# Reading a nanobody interface against a VOC domain-containing protein

The starting design is a 113-residue nanobody, modelled against a VOC domain-containing protein. Its CDR1 and CDR3 loops meet the target's Y109, E110 and Y111, while CDR2 and nearby framework cover the target's M112, F130 and F135. The binder's R54 and K58 form salt bridges with target E126 and E132, respectively.

Target sequence: MITRSEQIFVNLPVKDLQASIAFFTKLGYEFNPKFTDENATQMIIGKNIFAMLLKEDFFQTFHKNELADTTKVREVLITISLKRREAVDELVDLALSIGAETAAEPQEYEYMYSRSFLDLDKHLWEILYFNEDAFE

Starting nanobody: DVQLVESGGGLVQPGGSLRLSCAASESFYNRYPMAWYRQGPGEQRELVAVILLRAITKYADSVKGRFTISRDNAKNMVYLLMSNLRPEDTAVYYCNRDSKGPWGQGTQVTVSS

The two are predicted to dock like this:
């Protein structure tokens, strides 16, 4: 029997766990204390959507490969959608003001708006708004 | 020079299928979302389907489940597979990035018994 997935947990290595927690807390994200210790934390992005932030040495215990150097290579893009166009700017502008870096240019069309940033560990976050009214 | 060439239209019976194609210049196509629009007799052009570079798609409610948009980034091609066609799908179909761009000639789809 094939069942659809219920949750997603994206595991991201971070250089400074407490700095990352502070960064995402300022962006308005919450963390699950039951899944938080000196090595890792669970960030709640939305209903059934999570990011696990792991110290780099702890992340490395789960595989045998080298840690990707995000200053030189791109391993993944994380796209999340928001309900309001203005929320895209609110989130990205705040991220940039507290240490995030610019990434791709904004994209604006009648049916969508997106912006992006690199977090403190240069993981790429793409923030997307779909304008459902464009399809009426 | 921007070129948008739609093709694949024609006359079909209700319930039939067609596959539309859109050839775009590389500079117009590359790194951008692409969309299909249609314009029925005496109507304004309306958005039908959109596809992002990473193949995320959205559809107008009137075509959801019947139409499929796809793209071939290596060929700068966008496709619209239309199935279970209805008379109200009769229109000139256009591809573009947005409603503000240059328009090609379009391709006529006529659904009639």
């Amino acid at each position: 029997m094939i069942t659809r997935s219920e949750q997603i947990f994206v595991n991201l290595p971070v250089k400074d766990l407490q700095a990352s927690i502070a960064f995402f807390t300022k962006l308005g994200y919450e963390f699950n204390p039951k899944f938080t210790d000196e090595n890792a934390t669970q960030m709640i992005i939305g209903k059934n959507i999570f990011a696990m932030l792991l110290k780099e040495d702890f992340f490395q215990t789960f595989h045998k490969n080298e840690l990707a150097d995000t200053t030189k290579v791109r391993e993944v893009l994380i796209t999340i959608s928001l309900k309001r166009r203005e929320a895209v700017d609110e989130l990205v502008d705040l991220a940039l003001s507290i240490g995030a870096e610019t990434a791709a240019e904004p994209q604006e069309y009648e049916y969508m708006y997106s912006r992006s940033f690199l977090d403190l560990d240069k993981h790429l976050w793409e923030i997307l708004y779909f304008n459902e009214d464009a399809f009426e | 020079d921007v070129q948008l060439v739609e093709s694949g239209g024609g006359l079909v019976q209700p319930g039939g299928s067609l596959r539309l194609s859109c050839a775009a210049s590389e500079s117009f196509y590359n790194r951008y979302p692409m969309a299909w629009y249609r314009q029925g007799p005496g109507e304004q052009r309306e958005l039908v389907a959109v596809i992002l570079l990473r193949a995320i798609t959205k559809y107008a409610d009137s075509v959801k489940g019947r139409f499929t948009i796809s793209r071939d980034n290596a060929k700068n091609m966008v496709y619209l597979l239309m199935s279970n066609l209805r008379p109200e799908d009769t229109a000139v179909y256009y591809c573009n990035r947005d409603s503000k761009g240059p328009w090609g000639q379009g391709t006529q789809v006529t659904v009639s018994s």

Every structure here, and every verdict that binding rises, falls or holds, comes from computation rather than experiment. Numbering runs sequentially along each chain, without an antibody scheme. Mutations are always in the binder, and each design is built on and compared with the incumbent, the best so far.

## 1. What do P33W and I56V do?

P33 in CDR1 rests against target Y109 and Y111, and I56 in CDR2 against target F130. Predicted binding is reduced. The design finds no reliable placement, so contacts cannot explain the loss, though tryptophan may be too big for proline's space.

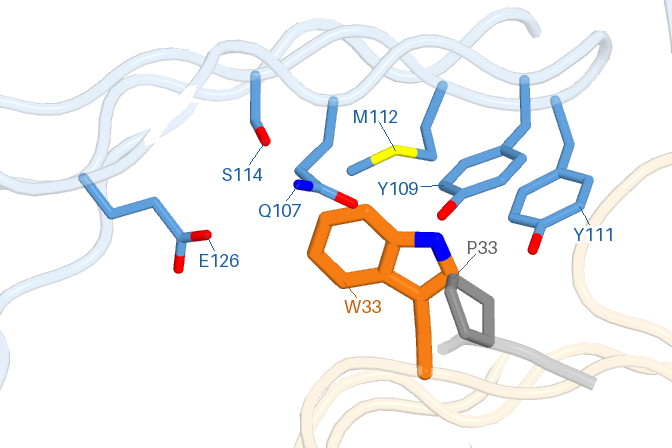
P33W near target Y109, Y111 and M112, with the old side chain gray, the new one orange and target residues blue. These views use one predicted model apiece and draw its polar contacts as dashes; only those that persist from model to model count as bonds in the text.

## 2. How about L52F, R54S and S99E?

In CDR2, L52 touches target M112 and R54 pairs with target E126; in CDR3, S99 hydrogen-bonds to target E110. Together the mutations reduce predicted binding and leave the docking uncertain. Placing one glutamate beside another could cause repulsion.

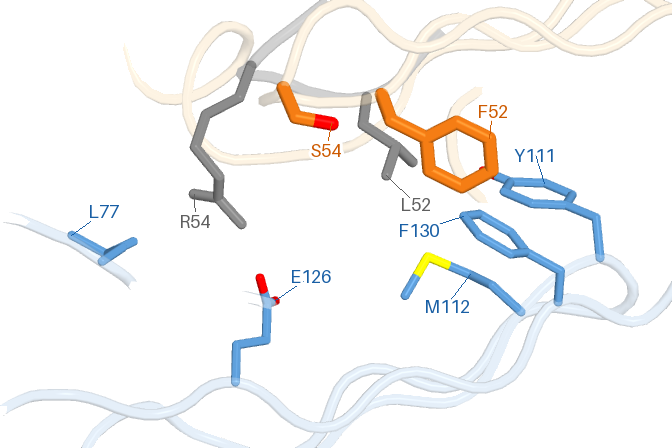
L52F and R54S near target M112, E126 and F130.

## 3. Where do L52Y, I56N and S99G lead?

These residues meet target M112, F130 and E110, respectively. Predicted binding falls. Y52 reaches F130 as well as M112, but N56 has no stable partner and G99 only grazes E110. Losing a hydrophobic contact and a hydrogen bond probably outweighs the tyrosine's reach.

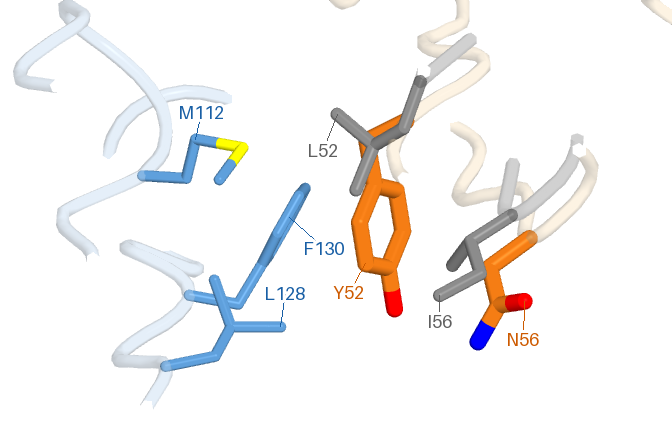
L52Y and I56N beside target M112, L128 and F130.

## 4. What follows from P33I and R97V?

P33 lies on the target's tyrosine pair, Y109 and Y111, and CDR3's R97 makes a backbone hydrogen bond with Y111. The result is reduced predicted binding, with no dependable pose to show why.

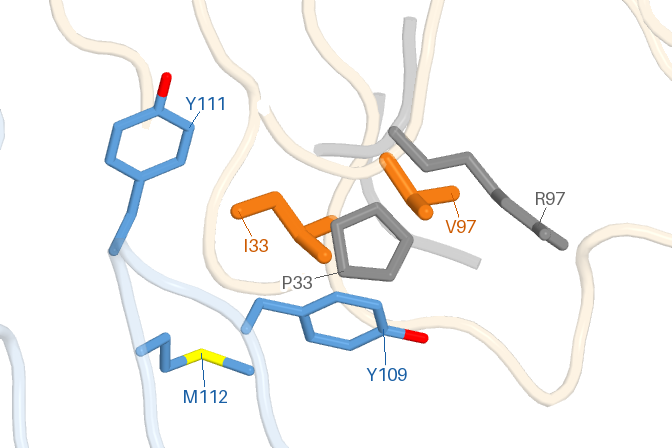
P33I and R97V near target Y109, Y111 and M112.

## 5. What happens with P33D and D98E?

Both P33 and CDR3's D98 lean on target Y109. Predicted binding drops sharply, and the model cannot settle on an arrangement. Burying a carboxylate against aromatic rings is one plausible cost.

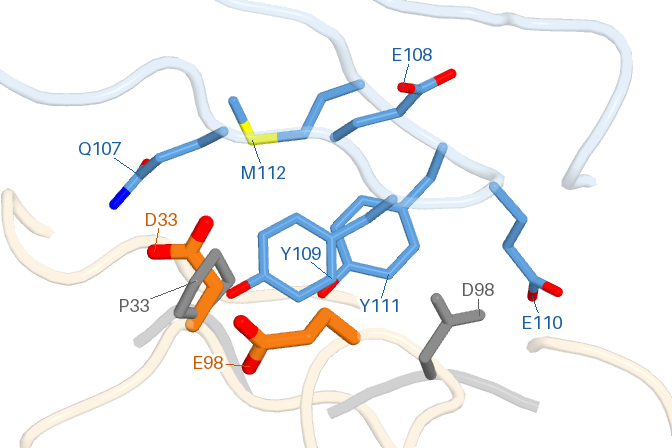
D98E and P33D, laid onto the earlier design's pose, near target Y109, E110 and Y111.

## 6. And with P33F and D98H?

The same neighbors of target Y109 now become aromatic. Predicted binding is greatly reduced, without a trustworthy pose. Rings can stack with tyrosine, but these may lack the room.

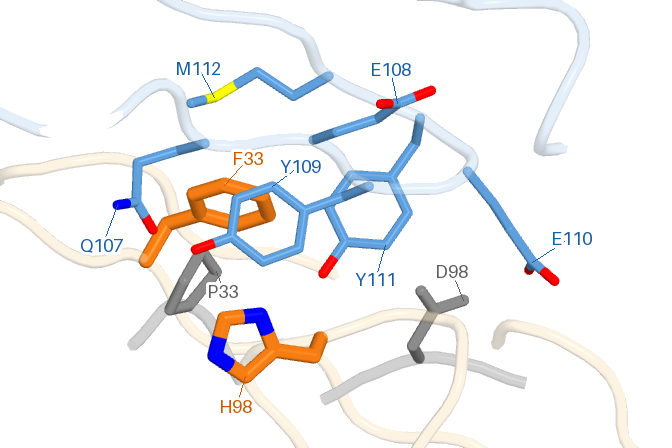
P33F and D98H near target Y109, E110 and Y111.

## 7. How do V50I, K58Y and R97M fare?

CDR2's V50 touches target Y111 and F135, K58 lies across target F130 and F135 while pairing with E132, and R97 bonds to target Y111. Predicted binding is reduced. I50 adds contact with F130 and M97 with target Y109, but Y58 cannot make the salt bridge, and the binder's I56 loses F130. The extra hydrophobic surface apparently fails to compensate.

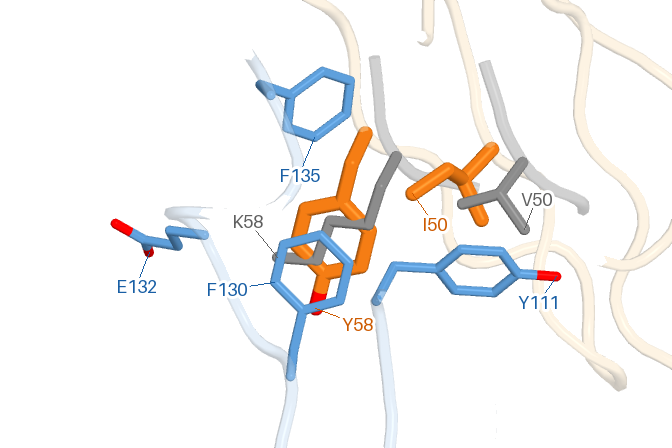
V50I and K58Y among target Y111, F130, E132 and F135.

## 8. What comes of R31S, Y32G and L52T?

In CDR1, R31 brushes target Q107 and Y32 brushes target Y109, while L52 meets target M112. Predicted binding improves, and this design becomes the incumbent.

S31 and G32 make only light contact, but T52 touches target F130 as well as M112. The binder's P33 gains target M112, A35 gains Y111 and I56 gains L128, although R54 loses its salt bridge. Smaller side chains may let the nanobody settle closer to the hydrophobic surface.

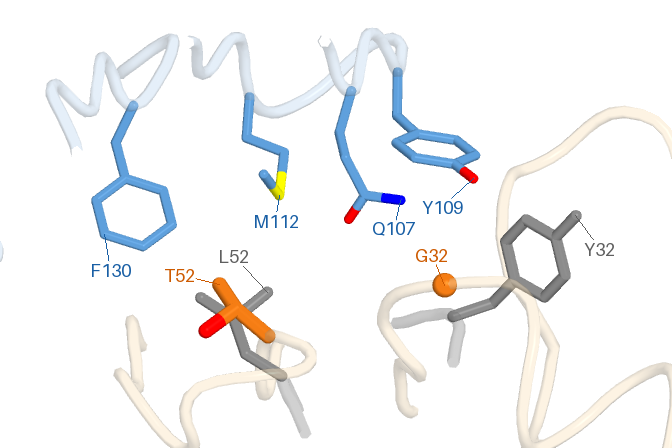
L52T and Y32G near target Q107, Y109, M112 and F130.

## 9. What about P33F, I56F and R97I?

P33 now touches target Y109, Y111 and M112, I56 covers target T79, L128 and F130, and R97 meets both tyrosines. A large reduction in predicted binding follows. No convincing complex emerges, so crowding by the phenylalanines remains a guess.

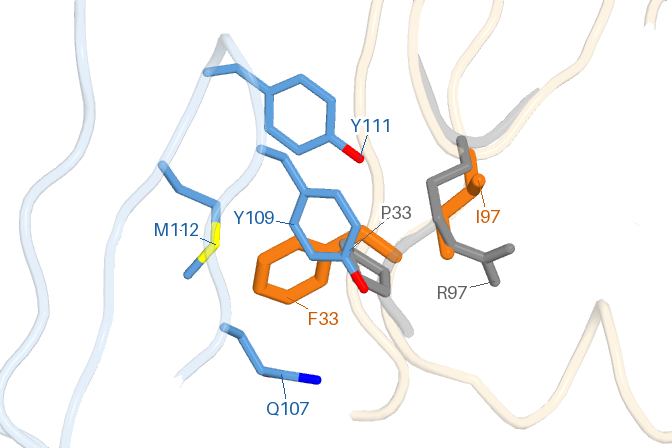
P33F and R97I near target Y109, Y111 and M112.

## 10. Where do S31Y, G32N and P33V take CDR1?

S31 and G32 skim target Q107 and Y109, next to P33's hydrophobic seat. Predicted binding is much reduced. V33 keeps proline's partners and N32 stays peripheral, while Y31 finds no lasting contact. The binder's T52 loses target F130 and R97 loses Y109, suggesting that the bulkier loop shifts the whole fit.

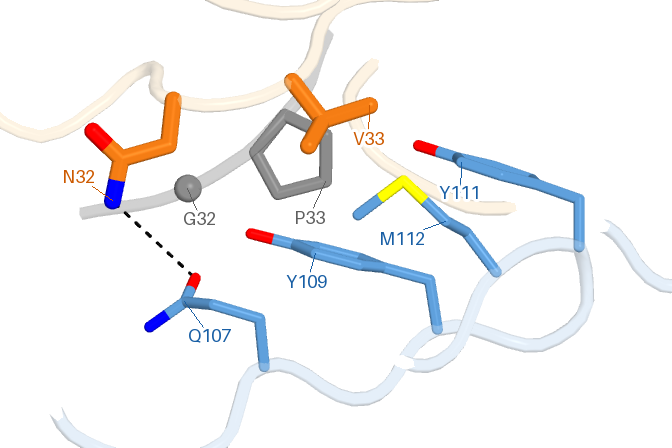
P33V and G32N beside target Q107, Y109, Y111 and M112.

## 11. What if S31R and G32Y restore the original CDR1?

The two small residues only graze target Q107 and Y109. Replacing them reduces predicted binding. R54's salt bridge returns, but the binder's A35 loses target Y111 and R97 loses Y109. Because T52 stays, this comparison shows that the S31 and G32 pair contributes, probably by making room.

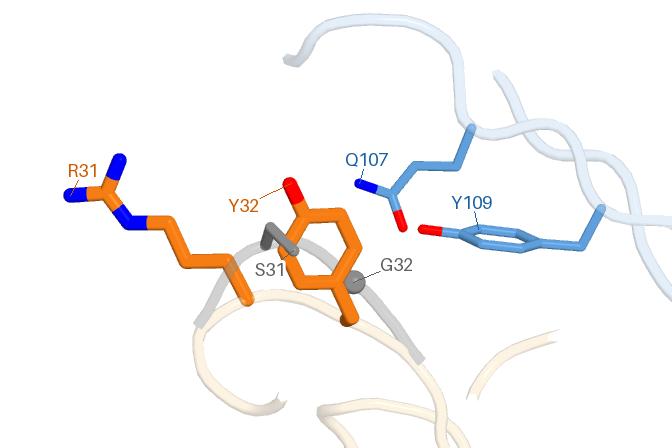
G32Y and S31R next to target Q107 and Y109.

## 12. What is the effect of R54N, R97V and S99N?

R54 now rests on target L77, R97 meets target Y109 and Y111, and S99 bonds to target E110. Predicted binding is essentially unchanged, and the incumbent stays. N54 hydrogen-bonds to target E126, N99 still bonds to E110, and V97 keeps arginine's contacts, as befits a bond made through the backbone. T52's loss of target F130 may offset any gain.

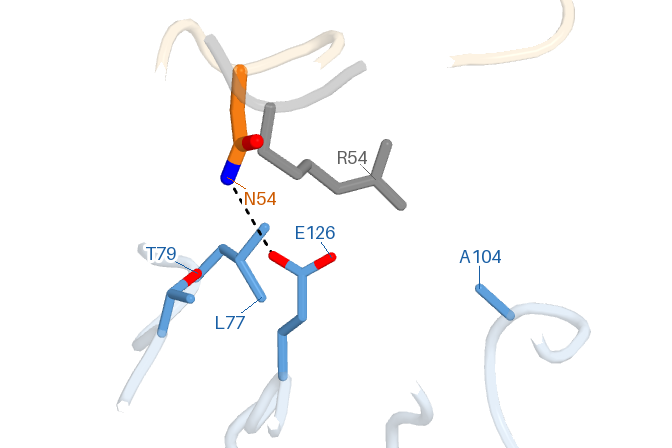
R54N near target L77, T79 and E126.

## 13. How do Y29F, P33G and K58M play out?

CDR1's Y29 has no regular partner, P33 sits on the target's tyrosines and M112, and K58 pairs with target E132. Predicted binding goes down. F29 stays unengaged, G33 hardly reaches the tyrosines, and M58 keeps the contacts with target F130 and F135 but has no charge for E132. Either the lost packing or the lost salt bridge could be responsible.

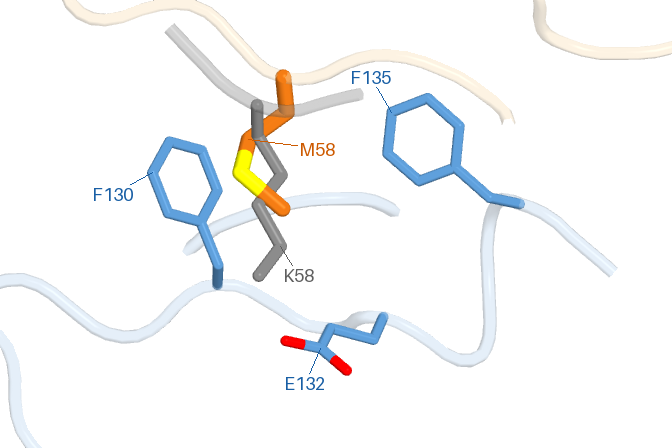
K58M beside target F130, E132 and F135.

## 14. What do R54S and Y59A bring?

In CDR2, R54 lies against target L77 and Y59 just brushes target F135. Predicted binding is improved, making this the new incumbent.

S54 hydrogen-bonds to target E126. A59 remains marginal, but framework D61 gains a backbone-to-backbone hydrogen bond with F135, while S99 loses its backbone bond to target E110. A short donor seems to suit E126, and removing the tyrosine may let the neighboring backbone approach; neither mutation is tested alone.

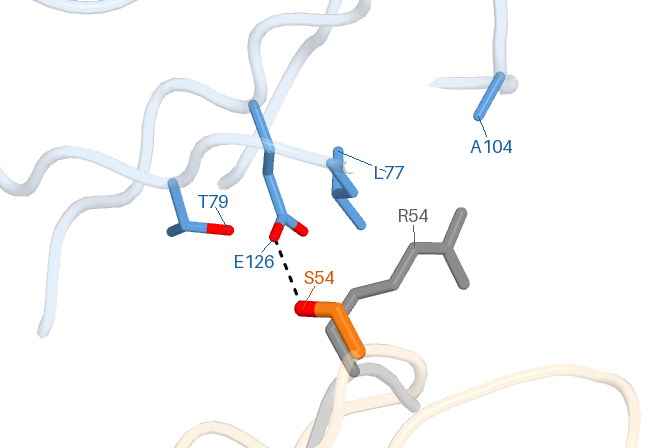
R54S near target L77, T79 and E126.

## 15. What results from G32A, S54K and I56T?

G32 skims target Q107 and Y109, S54 bonds to target E126, and I56 spans target T79, L128 and F130. Predicted binding falls steeply. A32 stays peripheral, K54 lies on target L77 instead of pairing with E126, and T56 loses T79. D61's backbone bond also goes, so a loosened CDR2 region is a likely explanation.

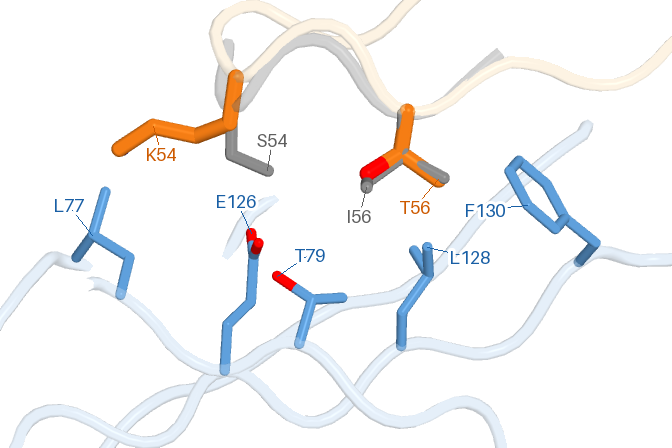
I56T and S54K near target L77, T79, E126, L128 and F130.

## 16. How does Y29F with P33A compare?

Y29 makes no consistent contact, while P33 touches target Y109, Y111 and M112. Predicted binding holds about level, so the incumbent remains. A33 gives up M112 but keeps both tyrosines, and the binder's S31 and R97 gain hydrogen bonds to target Q107 and Y109, respectively. A methyl group seems sufficient here.

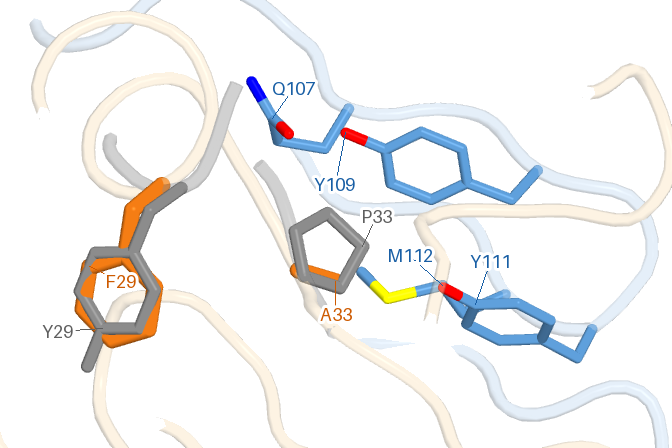
P33A and Y29F, with target Y109, Y111 and M112.

## 17. And N30S with P33A?

CDR1's N30 has no stable target partner, unlike P33 on its tyrosines and methionine. There is no appreciable change in predicted binding, and neither mutation is kept. S30 stays unengaged and A33 again holds target Y109 and Y111, supporting the idea that alanine fits this space.

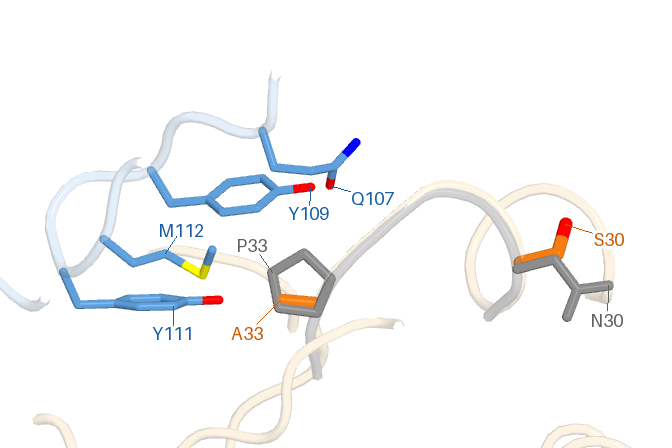
P33A and N30S, with target Y109, Y111 and M112.

## 18. What do S31L, K58N and S99Y change?

S31 grazes target Q107 and Y109, K58 pairs with target E132, and S99 bonds to target E110. Predicted binding is strongly reduced. L31 loses touch, N58 offers E132 only a neutral hydrogen bond, and Y99 scarcely meets E110. D61's backbone bond disappears too. Weakened polar anchors on both sides of the interface probably account for the drop.

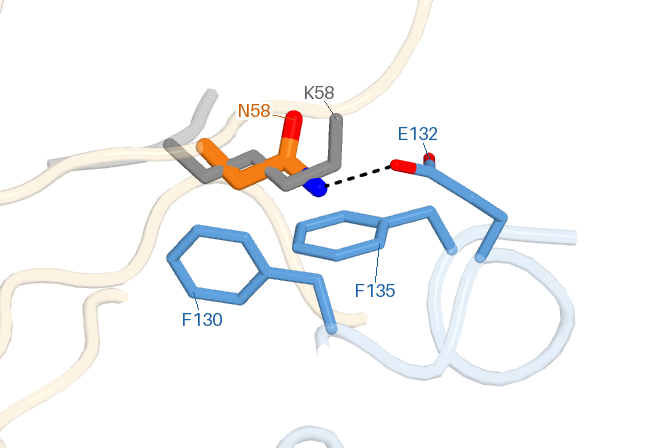
K58N beside target F130, E132 and F135.

## What does this target want?

The best design is number 14, carrying R31S, Y32G, L52T, R54S and Y59A. Its predicted binding is greatly improved over the start, and its modelled interface is moderately confident.

Final nanobody: DVQLVESGGGLVQPGGSLRLSCAASESFYNSGPMAWYRQGPGEQRELVAVITLSAITKAADSVKGRFTISRDNAKNMVYLLMSNLRPEDTAVYYCNRDSKGPWGQGTQVTVSS

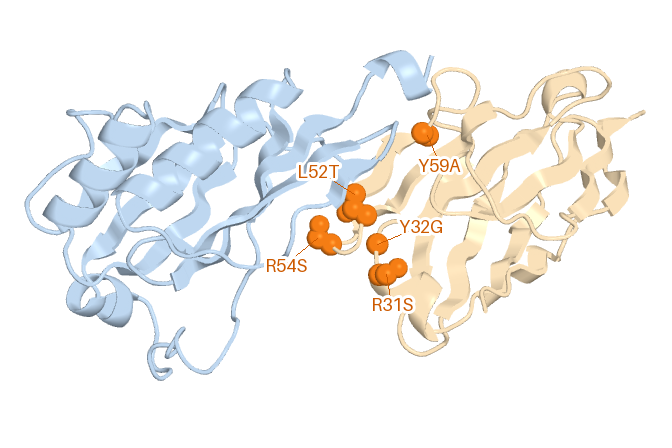
The final complex, with the target pale blue, the binder pale orange and side chains that differ from the start as orange spheres.

The predictions favor compact residues facing the target's Y109, Y111 and M112: proline or alanine at binder position 33, preceded by serine and glycine. The binder's L47, V50, T52 and I56 supply modest-sized side chains for the hydrophobic surface formed by target Y111, M112, L128, F130 and F135.

Around that core, the predictions favor matched partners for the target's glutamates: lysine at 58 for E132, a short hydrogen-bond donor at 54 for E126, and Y37 plus serine or asparagine at 99 for E110. Position 97 bonds through its backbone and appears more tolerant.

They disfavor designs that add bulk at 31 to 33, put aspartate at 33, replace I56 or K58, or lose the hydrogen bond at 99. Since these mutations all came in combinations, the lessons for any single position remain inferences.